A largely greasy protein surface offers a binder plenty to bury but few polar groups to fix its orientation. This site on a GRAM domain-containing protein from an unclassified Synechococcus poses that problem: its strands and loops display aliphatic and aromatic side chains, with only a few charges among them. The binder is an antibody Fv. All structures and outcomes here are computed predictions, and real binding may differ.

Target sequence: MQTKLEAGEAILRKSPANHQRGIEAVGGRLYLTQQRLIFEAHAFNVQTGATVVPLPSITALRKDWTLLFGAIPVFPNCLVVSSQAGEDNRFTLFRRTPWIEEIQKLKGMT

Starting design: VH: QVQLVQSGAEVKKPGSSVKVSCKAFGGSISNYLVSWVRQAPGQGLEWMGRIIPIYDHANYAQKFQGRVTLIADKSTNTAYMELSSLRSEDTAVYYCAGLDIMNMKNPKEIWGQGTMVTVSS VL: DIQMTQSPSSLSASVGDRVTITCRASQGIKYALAWYQQKPEKAPKSLIYAAYKLRSGVPSRFSGSGSGTDFTLTISSLQPEDFATYYCQQYLGLRSTFGGGTKVEIK

Predicted structure:
Amino acid sequence: MQTKLEAGEAILRKSPANHQRGIEAVGGRLYLTQQRLIFEAHAFNVQTGATVVPLPSITALRKDWTLLFGAIPVFPNCLVVSSQAGEDNRFTLFRRTPWIEEIQKLKGMT
Amino acid sequence: QVQLVQSGAEVKKPGSSVKVSCKAFGGSISNYLVSWVRQAPGQGLEWMGRIIPIYDHANYAQKFQGRVTLIADKSTNTAYMELSSLRSEDTAVYYCAGLDIMNMKNPKEIWGQGTMVTVSS
Amino acid sequence: DIQMTQSPSSLSASVGDRVTITCRASQGIKYALAWYQQKPEKAPKSLIYAAYKLRSGVPSRFSGSGSGTDFTLTISSLQPEDFATYYCQQYLGLRSTFGGGTKVEIK
Repeated sequence: MQTKLEAGEAILRKSPANHQRGIEAVGGRLYLTQQRLIFEAHAFNVQTGATVVPLPSITALRKDWTLLFGAIPVFPNCLVVSSQAGEDNRFTLFRRTPWIEEIQKLKGMT
Repeated sequence: QVQLVQSGAEVKKPGSSVKVSCKAFGGSISNYLVSWVRQAPGQGLEWMGRIIPIYDHANYAQKFQGRVTLIADKSTNTAYMELSSLRSEDTAVYYCAGLDIMNMKNPKEIWGQGTMVTVSS
Repeated sequence: DIQMTQSPSSLSASVGDRVTITCRASQGIKYALAWYQQKPEKAPKSLIYAAYKLRSGVPSRFSGSGSGTDFTLTISSLQPEDFATYYCQQYLGLRSTFGGGTKVEIK
């Protein structure tokens, strides 16, 4: 993991994932901490940044299909993360339910 | 290199059914989204439907709903299109096309050679 | 199903000409538009996907543009091997539709 964590912040869950960027899926890793979701693309320059979604900003979580070319539903394995700050983030994950449950639990604790 | 090879030409009577096969060589049919497209003589391309073999999940054009069935047989590495209640206007070349969904970054598209189906009395 | 209106139905042009073909969708399809080339008695060949992205091995004289409902295929300098019929295809969501085709004839 290239993103620096804050004092007391720990990685609670990690998985290989794809992040939808326009019409292409970008491969990388998704991390969950007590504070945020962090996506880091493979072979990505850390100085150009990671995609960070603060847990308090999340307004909805849902299951959906992964879209080929951003349009064709091909795999039923997408987690959609809606937030206050912008457009939805779409992540392709092996198993979505544990992520949803843990995020909801963390948000309920604060 | 993956190839799609289709079954041979068929002559059918009105009211019968036809089942066209599309076999993958050099790779697994389960790696593809398989579409079926037909072309009547002198006419344009017509999308009939598609199947995702790994999930056995098919979608059909409204025009063909109820008459077309798409099948994937993973054990024989073959996709099938079955069209029932044939009419003379179903006379066409039928194509299968595969889009590699296991490589989402650079998915290749491959086409079968086409199968002529003639419906006549 | 979404209807695709393609124009013109045919055209004649000389080698070296700039050729433009258009497609209009009956409703918004974002960028979910592909272009195909088909020569007589051959399977179609994919040229462009996502309205503007060239497939591998497709000459750079081919380009696509547009989004929403209006789309254009351009051949910047027509070559003898470009004699063919061209089709657009929308692929947004569960079902797809082809345009009626444009036959390009070389003078």

Numbering is sequential along each chain. Binder residues carry VH or VL, and residues without either belong to the target.

At the start, VH CDR2 lies against Trp65, Val74, Phe75 and Pro76, while VH CDR3 covers Leu68, Phe69, Val74 and Phe75. VL CDR2 meets Ile23 and Glu24, and VL CDR3 rests on Phe69, Ala71 and Ile72. Each candidate is built on the running best and compared with it.

## Candidate 1: VL G93R

VL Gly93, in CDR3, makes a backbone-to-backbone hydrogen bond with Ala71. With G93R, the design is predicted to bind more tightly and becomes the running best. Arginine keeps that bond and adds a salt bridge to Asp64, which probably outweighs repulsion from nearby Arg90. VH Tyr55 also gains contact with Trp65.

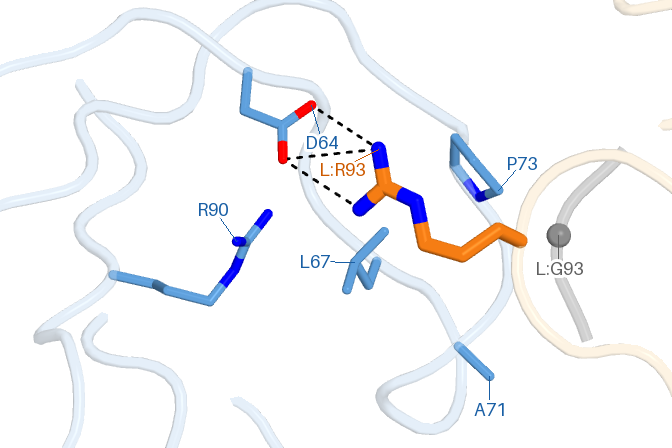
VL G93R, with the old residue in gray, the new in orange, and target Asp64, Ala71 and Arg90 in blue. Each close-up shows one of several predicted models, with close polar atoms joined by dashes; some don't hold up in repeat predictions, and the text doesn't count them.

## Candidate 2: VH P107V, VL Y49S and A50Y

VH Pro107 rests on Leu68 and Phe69, the framework residue VL Tyr49 lies against Phe69, and VL Ala50 grazes Ile23. Together the edits are predicted to be deleterious and are dropped. Valine and serine keep the same partners, and the new tyrosine reaches Ile23 and Phe69. The contacts do not explain the loss, though serine may cover Phe69 less well than a ring does.

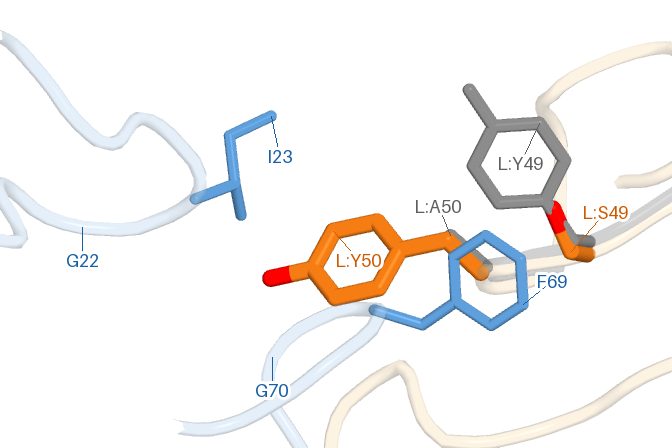
VL A50Y and Y49S beside target Ile23 and Phe69.

## Candidate 3: VH L33F, VL Y52I and R93G

VH Leu33 lightly touches Ile72 and Val74, VL Tyr52 brushes Ile23, and VL Arg93 bonds with Asp64 and Ala71. This candidate is predicted to bind far more weakly and is discarded. No reliable complex emerges. Glycine cannot form the salt bridge, but the starting design docks without it, so the other edits probably contribute.

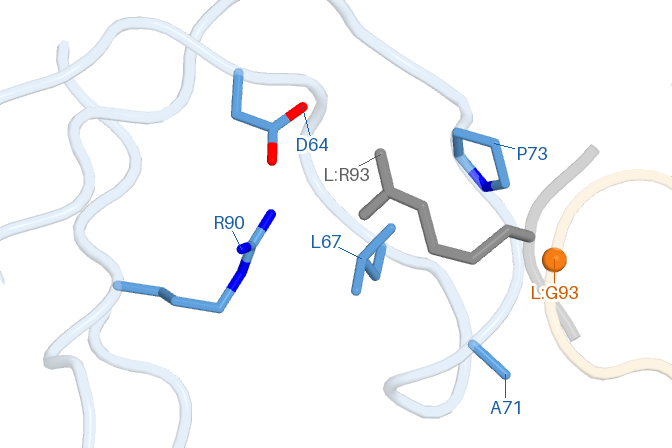
VL R93G near target Asp64, Ala71 and Arg90.

## Candidate 4: VH Y55D and I101A, VL R55H

VH Tyr55 covers Trp65, Phe75 and Pro76, VH Ile101 sits on Val74 and Phe75, and VL Arg55 just reaches Phe69. The combination is predicted to be strongly deleterious, so the running best stands. The binder cannot be placed with confidence. A charge beside nonpolar rings and a shortened hydrophobic side chain are both plausible causes.

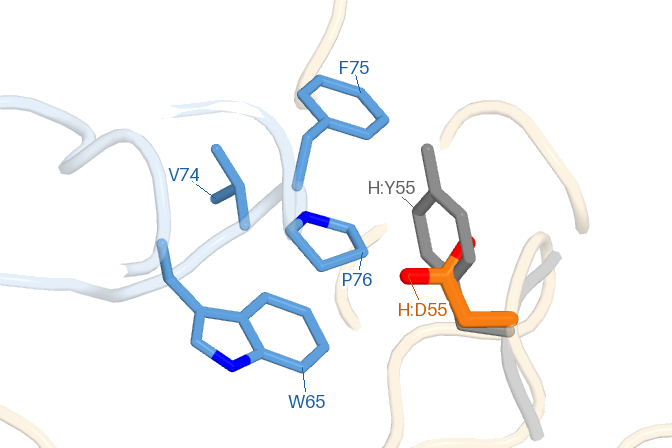
VH Y55D with target Trp65, Phe75 and Pro76.

## Candidate 5: VH D100E

VH Asp100, in CDR3, has no consistent target partner. Lengthening it to glutamate is predicted to be neutral, and the edit is not kept. Glutamate only skims Leu68, while VL Tyr31 picks up Ile23. Retaining the charge at a peripheral position apparently changes little.

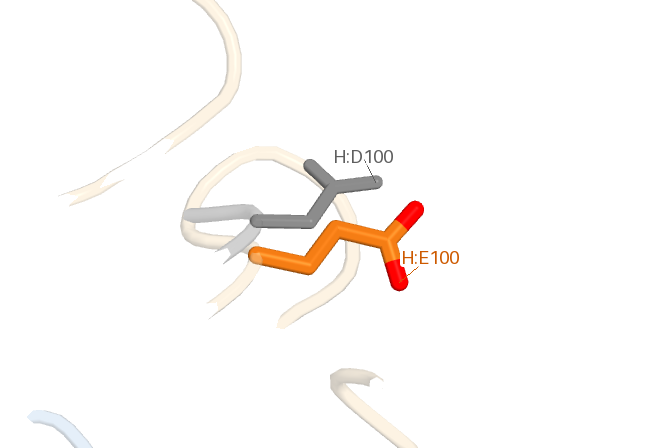
VH D100E, with no target residue near enough to draw.

## Candidate 6: VH Y55L and H57Y, VL A50K

VH Tyr55 spans Trp65, Phe75 and Pro76, VH His57 leans on Trp65, and VL Ala50 grazes Ile23. The edited design is predicted to bind more weakly and is set aside. VH Tyr57 holds Trp65, and VL Lys50 hydrogen-bonds to the Ile23 backbone and meets Phe69. However, VH Leu55 misses Phe75 and VL Lys53 loses its packing against Ile23, losses that may outweigh the gains.

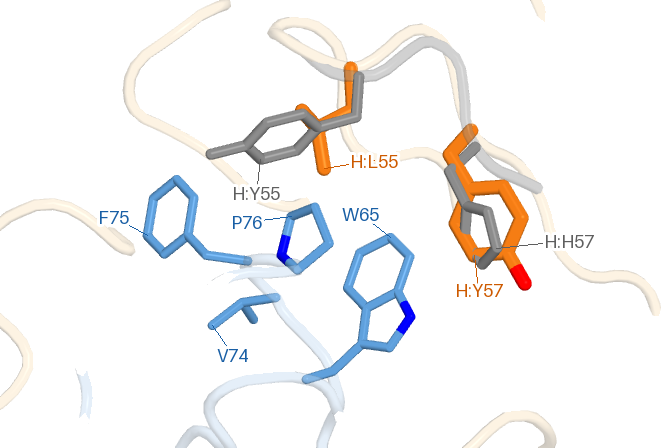
VH Y55L and H57Y around target Trp65, Phe75 and Pro76.

## Candidate 7: VL K53R

VL Lys53 lies along Ile23 and forms a salt bridge with Glu24. Predicted binding is essentially unchanged by K53R, so lysine stays. Arginine makes both interactions too, suggesting that either long, positive side chain serves. Elsewhere VH Met102 slips off Phe75 without evident cost.

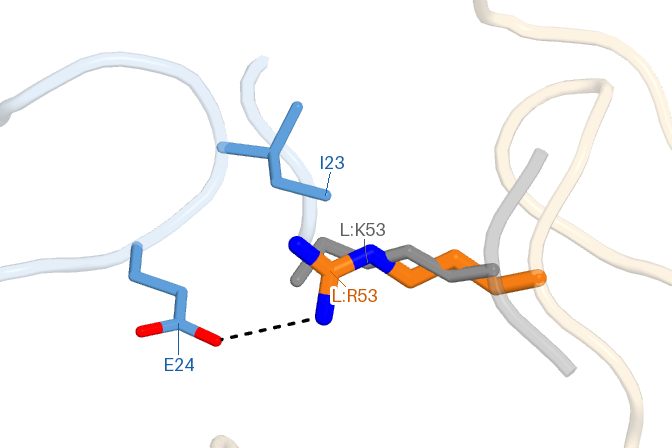
VL K53R beside target Ile23 and Glu24.

## Candidate 8: VL L92R

VL Leu92 has only a glancing contact with Ala71. On its own, L92R is predicted to be strongly deleterious and is rejected. There is no dependable complex to inspect, and so light a contact does not explain the effect. Leucine may support the loop's shape, or another positive charge beside VL Arg93 may be poorly tolerated.

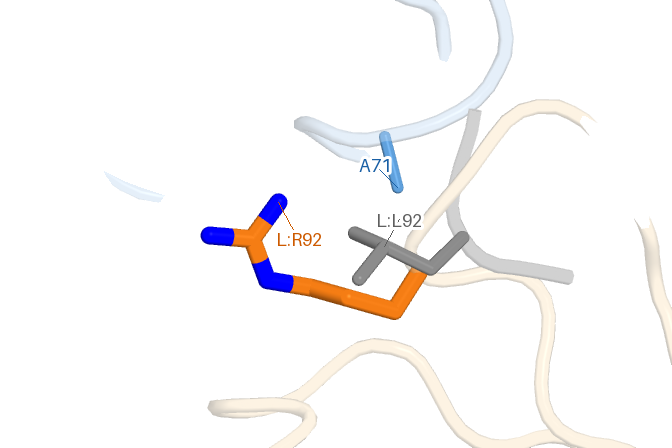
VL L92R next to target Ala71.

## Candidate 9: VH M102F and M104P, VL L94N

VH Met102 contacts Phe75, VH Met104 covers Leu68, Val74 and Phe75, and VL Leu94 brushes Pro73. This set is predicted to be beneficial, and all three edits enter the running best. VH Phe102 meets Phe75, VH Pro104 merely skims Leu68 and Phe69, and VL Asn94 still brushes Pro73. VL Leu92 settles onto Ala71. Aromatic packing and a loop stiffened by proline could repay the lost methionine contacts, but no edit can be credited alone.

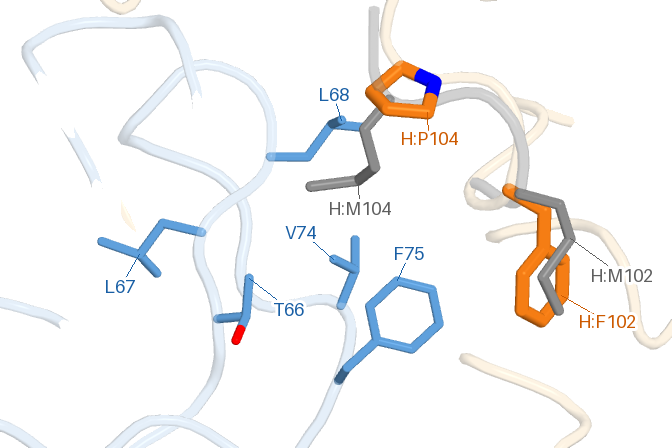
VH M104P and M102F with target Leu68, Val74 and Phe75.

## Candidate 10: VH H57S and I101A, VL Y52P

VH His57 contacts Trp65, VH Ile101 covers Val74 and Phe75, and VL Tyr52 grazes Ile23. The result is predicted to bind far more weakly and is not carried forward. Serine scarcely reaches Trp65, alanine only brushes Leu68, and proline has no steady partner. Val74 gains VH Leu33 but loses VH Ile52. The smaller side chains probably leave this hydrophobic patch poorly covered.

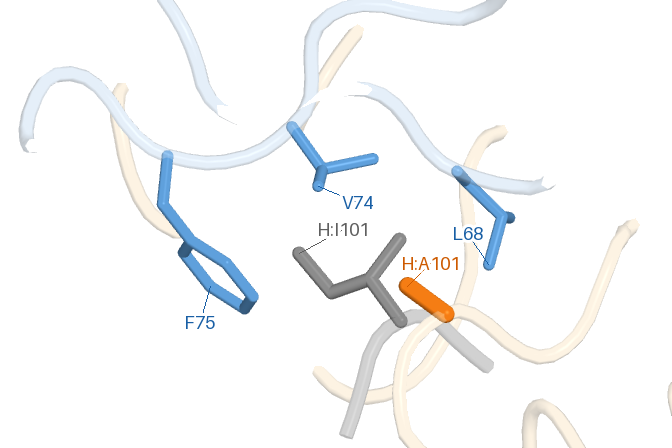
VH I101A near target Leu68, Val74 and Phe75.

## Candidate 11: VL Y49G, Y52F and R93K

VL Tyr49 rests on Phe69, and VL Tyr52 grazes Ile23. VL Arg93 bonds with Asp64 and Ala71 and now also lies along Leu67. These edits are predicted to be strongly deleterious, and none is kept. No trustworthy binding arrangement results. Removing the ring beside Phe69 is the most drastic change and a likely cause, though lysine may also substitute imperfectly for arginine.

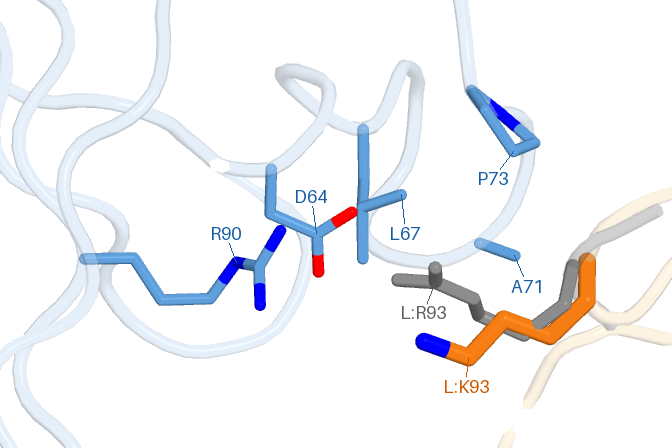
VL R93K with target Asp64, Leu67, Ala71 and Arg90.

## Candidate 12: VH I52L and H57R, VL R55Q

VH Ile52 contacts Trp65 and Val74, VH His57 contacts Trp65, and VL Arg55 has no steady partner. The candidate is predicted to bind more tightly and takes over as the running best. The edited positions keep their partners. Elsewhere VH Leu99 gains Phe69, VL Tyr91 loses it, and VL Arg93 leaves Leu67. The contacts give no clear reason, though arginine against tryptophan could add a cation–π attraction.

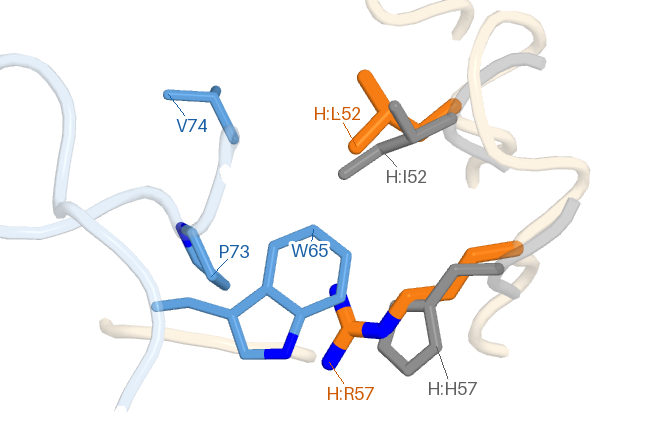
VH I52L and H57R beside target Trp65 and Val74.

## Candidate 13: VH P104L, VL A32G and L92P

VH Pro104 skims Leu68 and Phe69. VL Ala32 touches Ala71 lightly, and VL Leu92 does so more fully. Weaker binding is predicted, leaving the running best in place. VH Leu104 sits against Leu68, VL Tyr31 gains Ile23 and VL Tyr91 regains Phe69, but VL Gly32 and VL Pro92 only graze Ala71. Each edit alters backbone freedom, so changed loop shapes may offset the added packing.

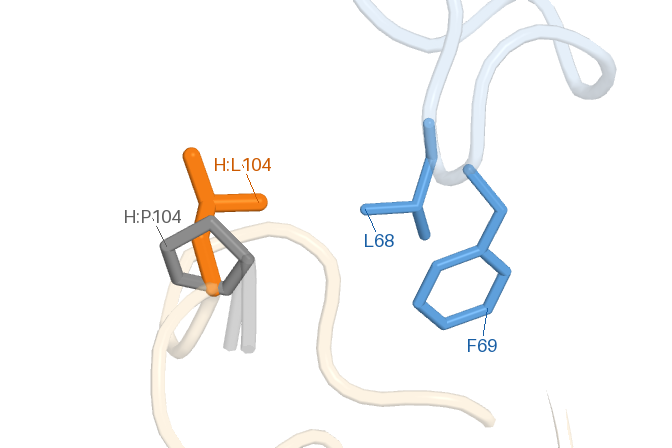
VH P104L next to target Leu68 and Phe69.

## Candidate 14: VH D100A and I101L, VL A50R

VH Asp100 brushes Leu68, VH Ile101 covers Val74 and Phe75, and VL Ala50 rests on Ile23. This design is predicted to bind far more weakly and is dropped. Alanine and arginine retain the old partners, but VH Leu101 loses Phe75. That loss may matter despite new contacts from VH Leu33 to Ile72 and VL Tyr91 to Phe69. A bulky charge at VL position 50 is another suspect.

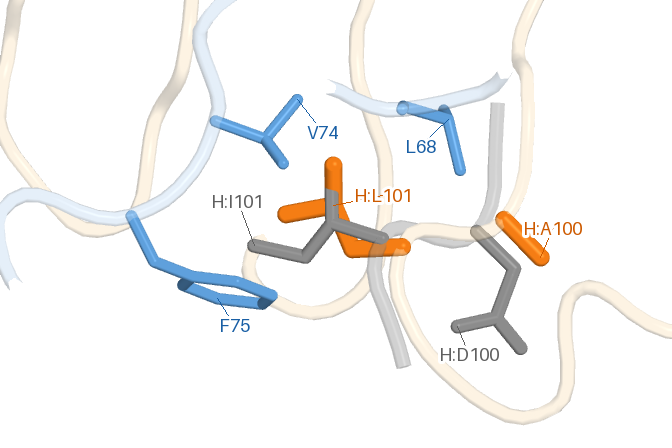
VH I101L and D100A with target Leu68, Val74 and Phe75.

## Candidate 15: VH L99F

VH Leu99 lies against Leu68 and Phe69. L99F is predicted to be neutral, and leucine remains. The ring keeps both partners, VH Pro104 closes onto the same pair, and VL Tyr31 reaches Ile23. There seems to be room for a larger hydrophobe, but the extra contacts bring no predicted gain.

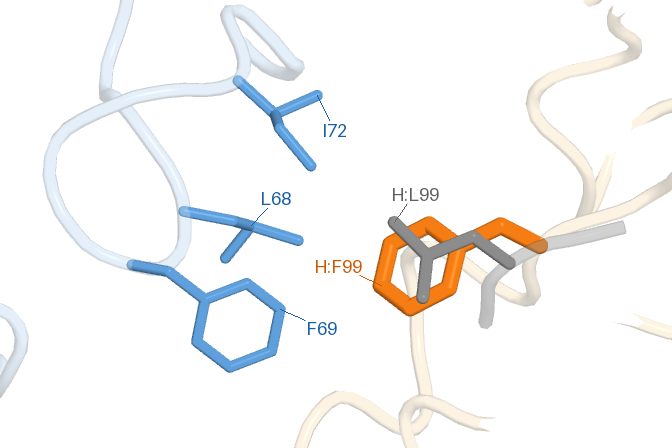
VH L99F among target Leu68, Phe69 and Ile72.

## Candidate 16: VH D100Y and F102S, VL R93F

VH Asp100 grazes Leu68, VH Phe102 meets Phe75, and VL Arg93 bonds with Asp64 and Ala71. The trio is predicted to be deleterious and is discarded. Tyrosine still only grazes Leu68, serine loses Phe75, and VH Leu99 leaves Phe69. VL Phe93 keeps the backbone bond and contacts Leu67 but cannot pair with Asp64. Losing the salt bridge, the aromatic contact or both probably explains the decline.

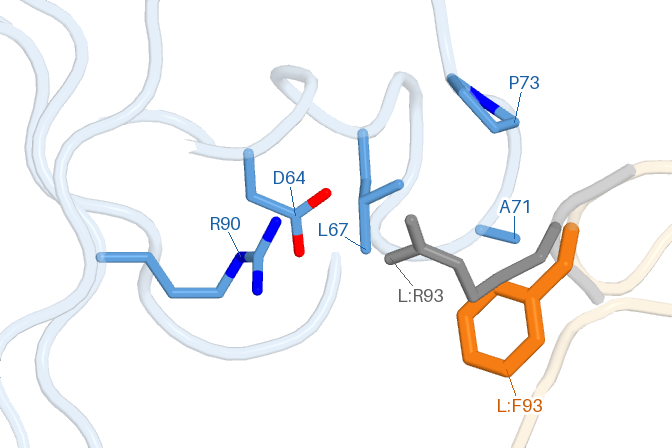
VL R93F near target Asp64, Leu67 and Ala71.

## Candidate 17: VH D100N

VH Asp100 makes only marginal contact with Leu68. Removing its charge with D100N leaves predicted binding about the same, so aspartate is retained. Asparagine touches Leu68 just as lightly, suggesting that the charge here contributes little.

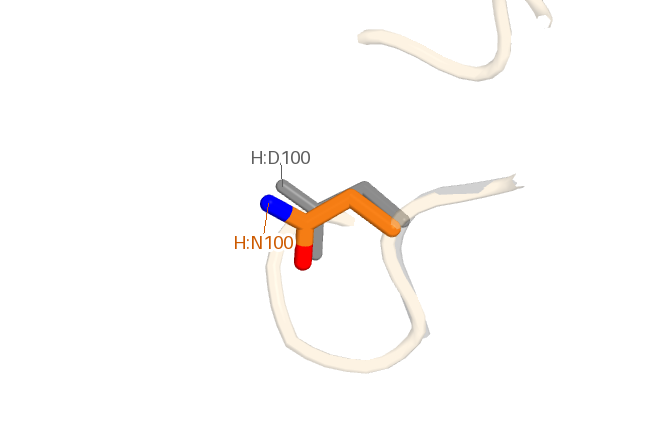
VH D100N, with no target residue close enough to show.

## Candidate 18: VH L52I and R57K, VL L92D

VH Leu52 contacts Trp65 and Val74, VH Arg57 lies on Trp65, and VL Leu92 rests on Ala71. The candidate is predicted to bind more weakly and is not adopted. Lysine keeps Trp65, but isoleucine holds only Val74, aspartate hardly reaches Ala71, and VH Leu99 loses Phe69. Thinner nonpolar packing in several places is the likely reason.

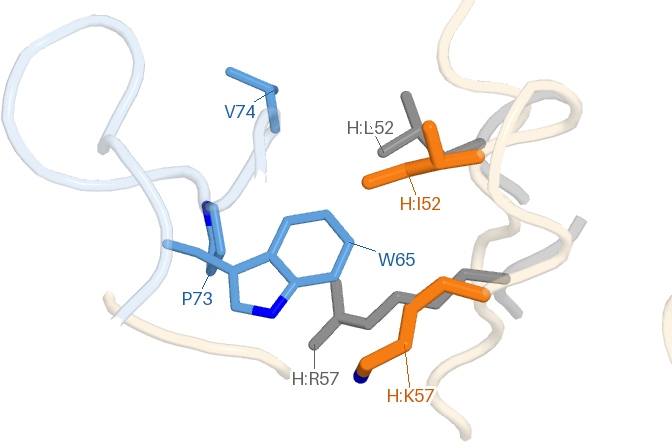
VH L52I and R57K beside target Trp65 and Val74.

## The final design and what the site favors

Candidate 12 is the best overall. It carries VH I52L, H57R, M102F and M104P with VL R55Q, G93R and L94N. It is predicted to bind far more tightly than the start, with moderate confidence in the modelled interface.

Final design: VH: QVQLVQSGAEVKKPGSSVKVSCKAFGGSISNYLVSWVRQAPGQGLEWMGRILPIYDRANYAQKFQGRVTLIADKSTNTAYMELSSLRSEDTAVYYCAGLDIFNPKNPKEIWGQGTMVTVSS VL: DIQMTQSPSSLSASVGDRVTITCRASQGIKYALAWYQQKPEKAPKSLIYAAYKLQSGVPSRFSGSGSGTDFTLTISSLQPEDFATYYCQQYLRNRSTFGGGTKVEIK

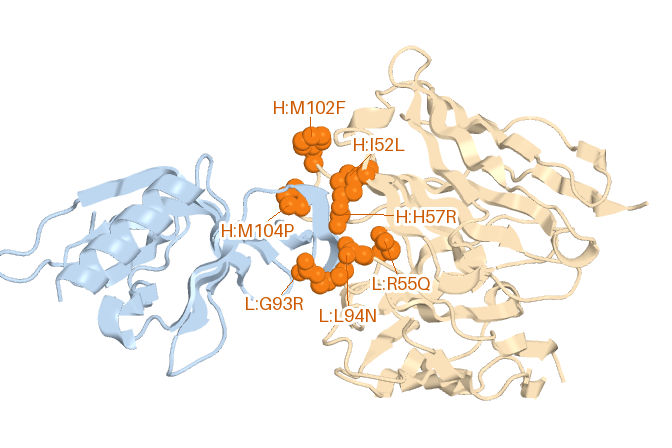
The final complex, with the target pale blue, the binder pale orange and side chains that differ from the start as orange spheres.

The predictions favor broad nonpolar coverage of Trp65, Val74 and Phe75, supplied by aliphatic VH Leu52 and VH Ile101 and aromatic VH Tyr55 and VH Phe102, with VH Arg57 against the tryptophan. Around Leu68 and Phe69, they favor leucine or phenylalanine at VH position 99, supported by VH Pro107 and VL Tyr49. VL Tyr91 and a hydrophobic VL Leu92 cover Ala71. Positive charge suits positions with an acidic partner: arginine at VL 93 for Asp64, the only gain traced to a single edit, and lysine or arginine at VL 53 for Glu24. VH position 100 tolerates conservative changes.

The clearest thing to avoid is arginine at VL position 92. The predictions also disfavor replacing VH Ile101, removing the rings of VH Tyr55 or VL Tyr49, and enlarging VL Ala50, although those warnings rest on edits made in combination.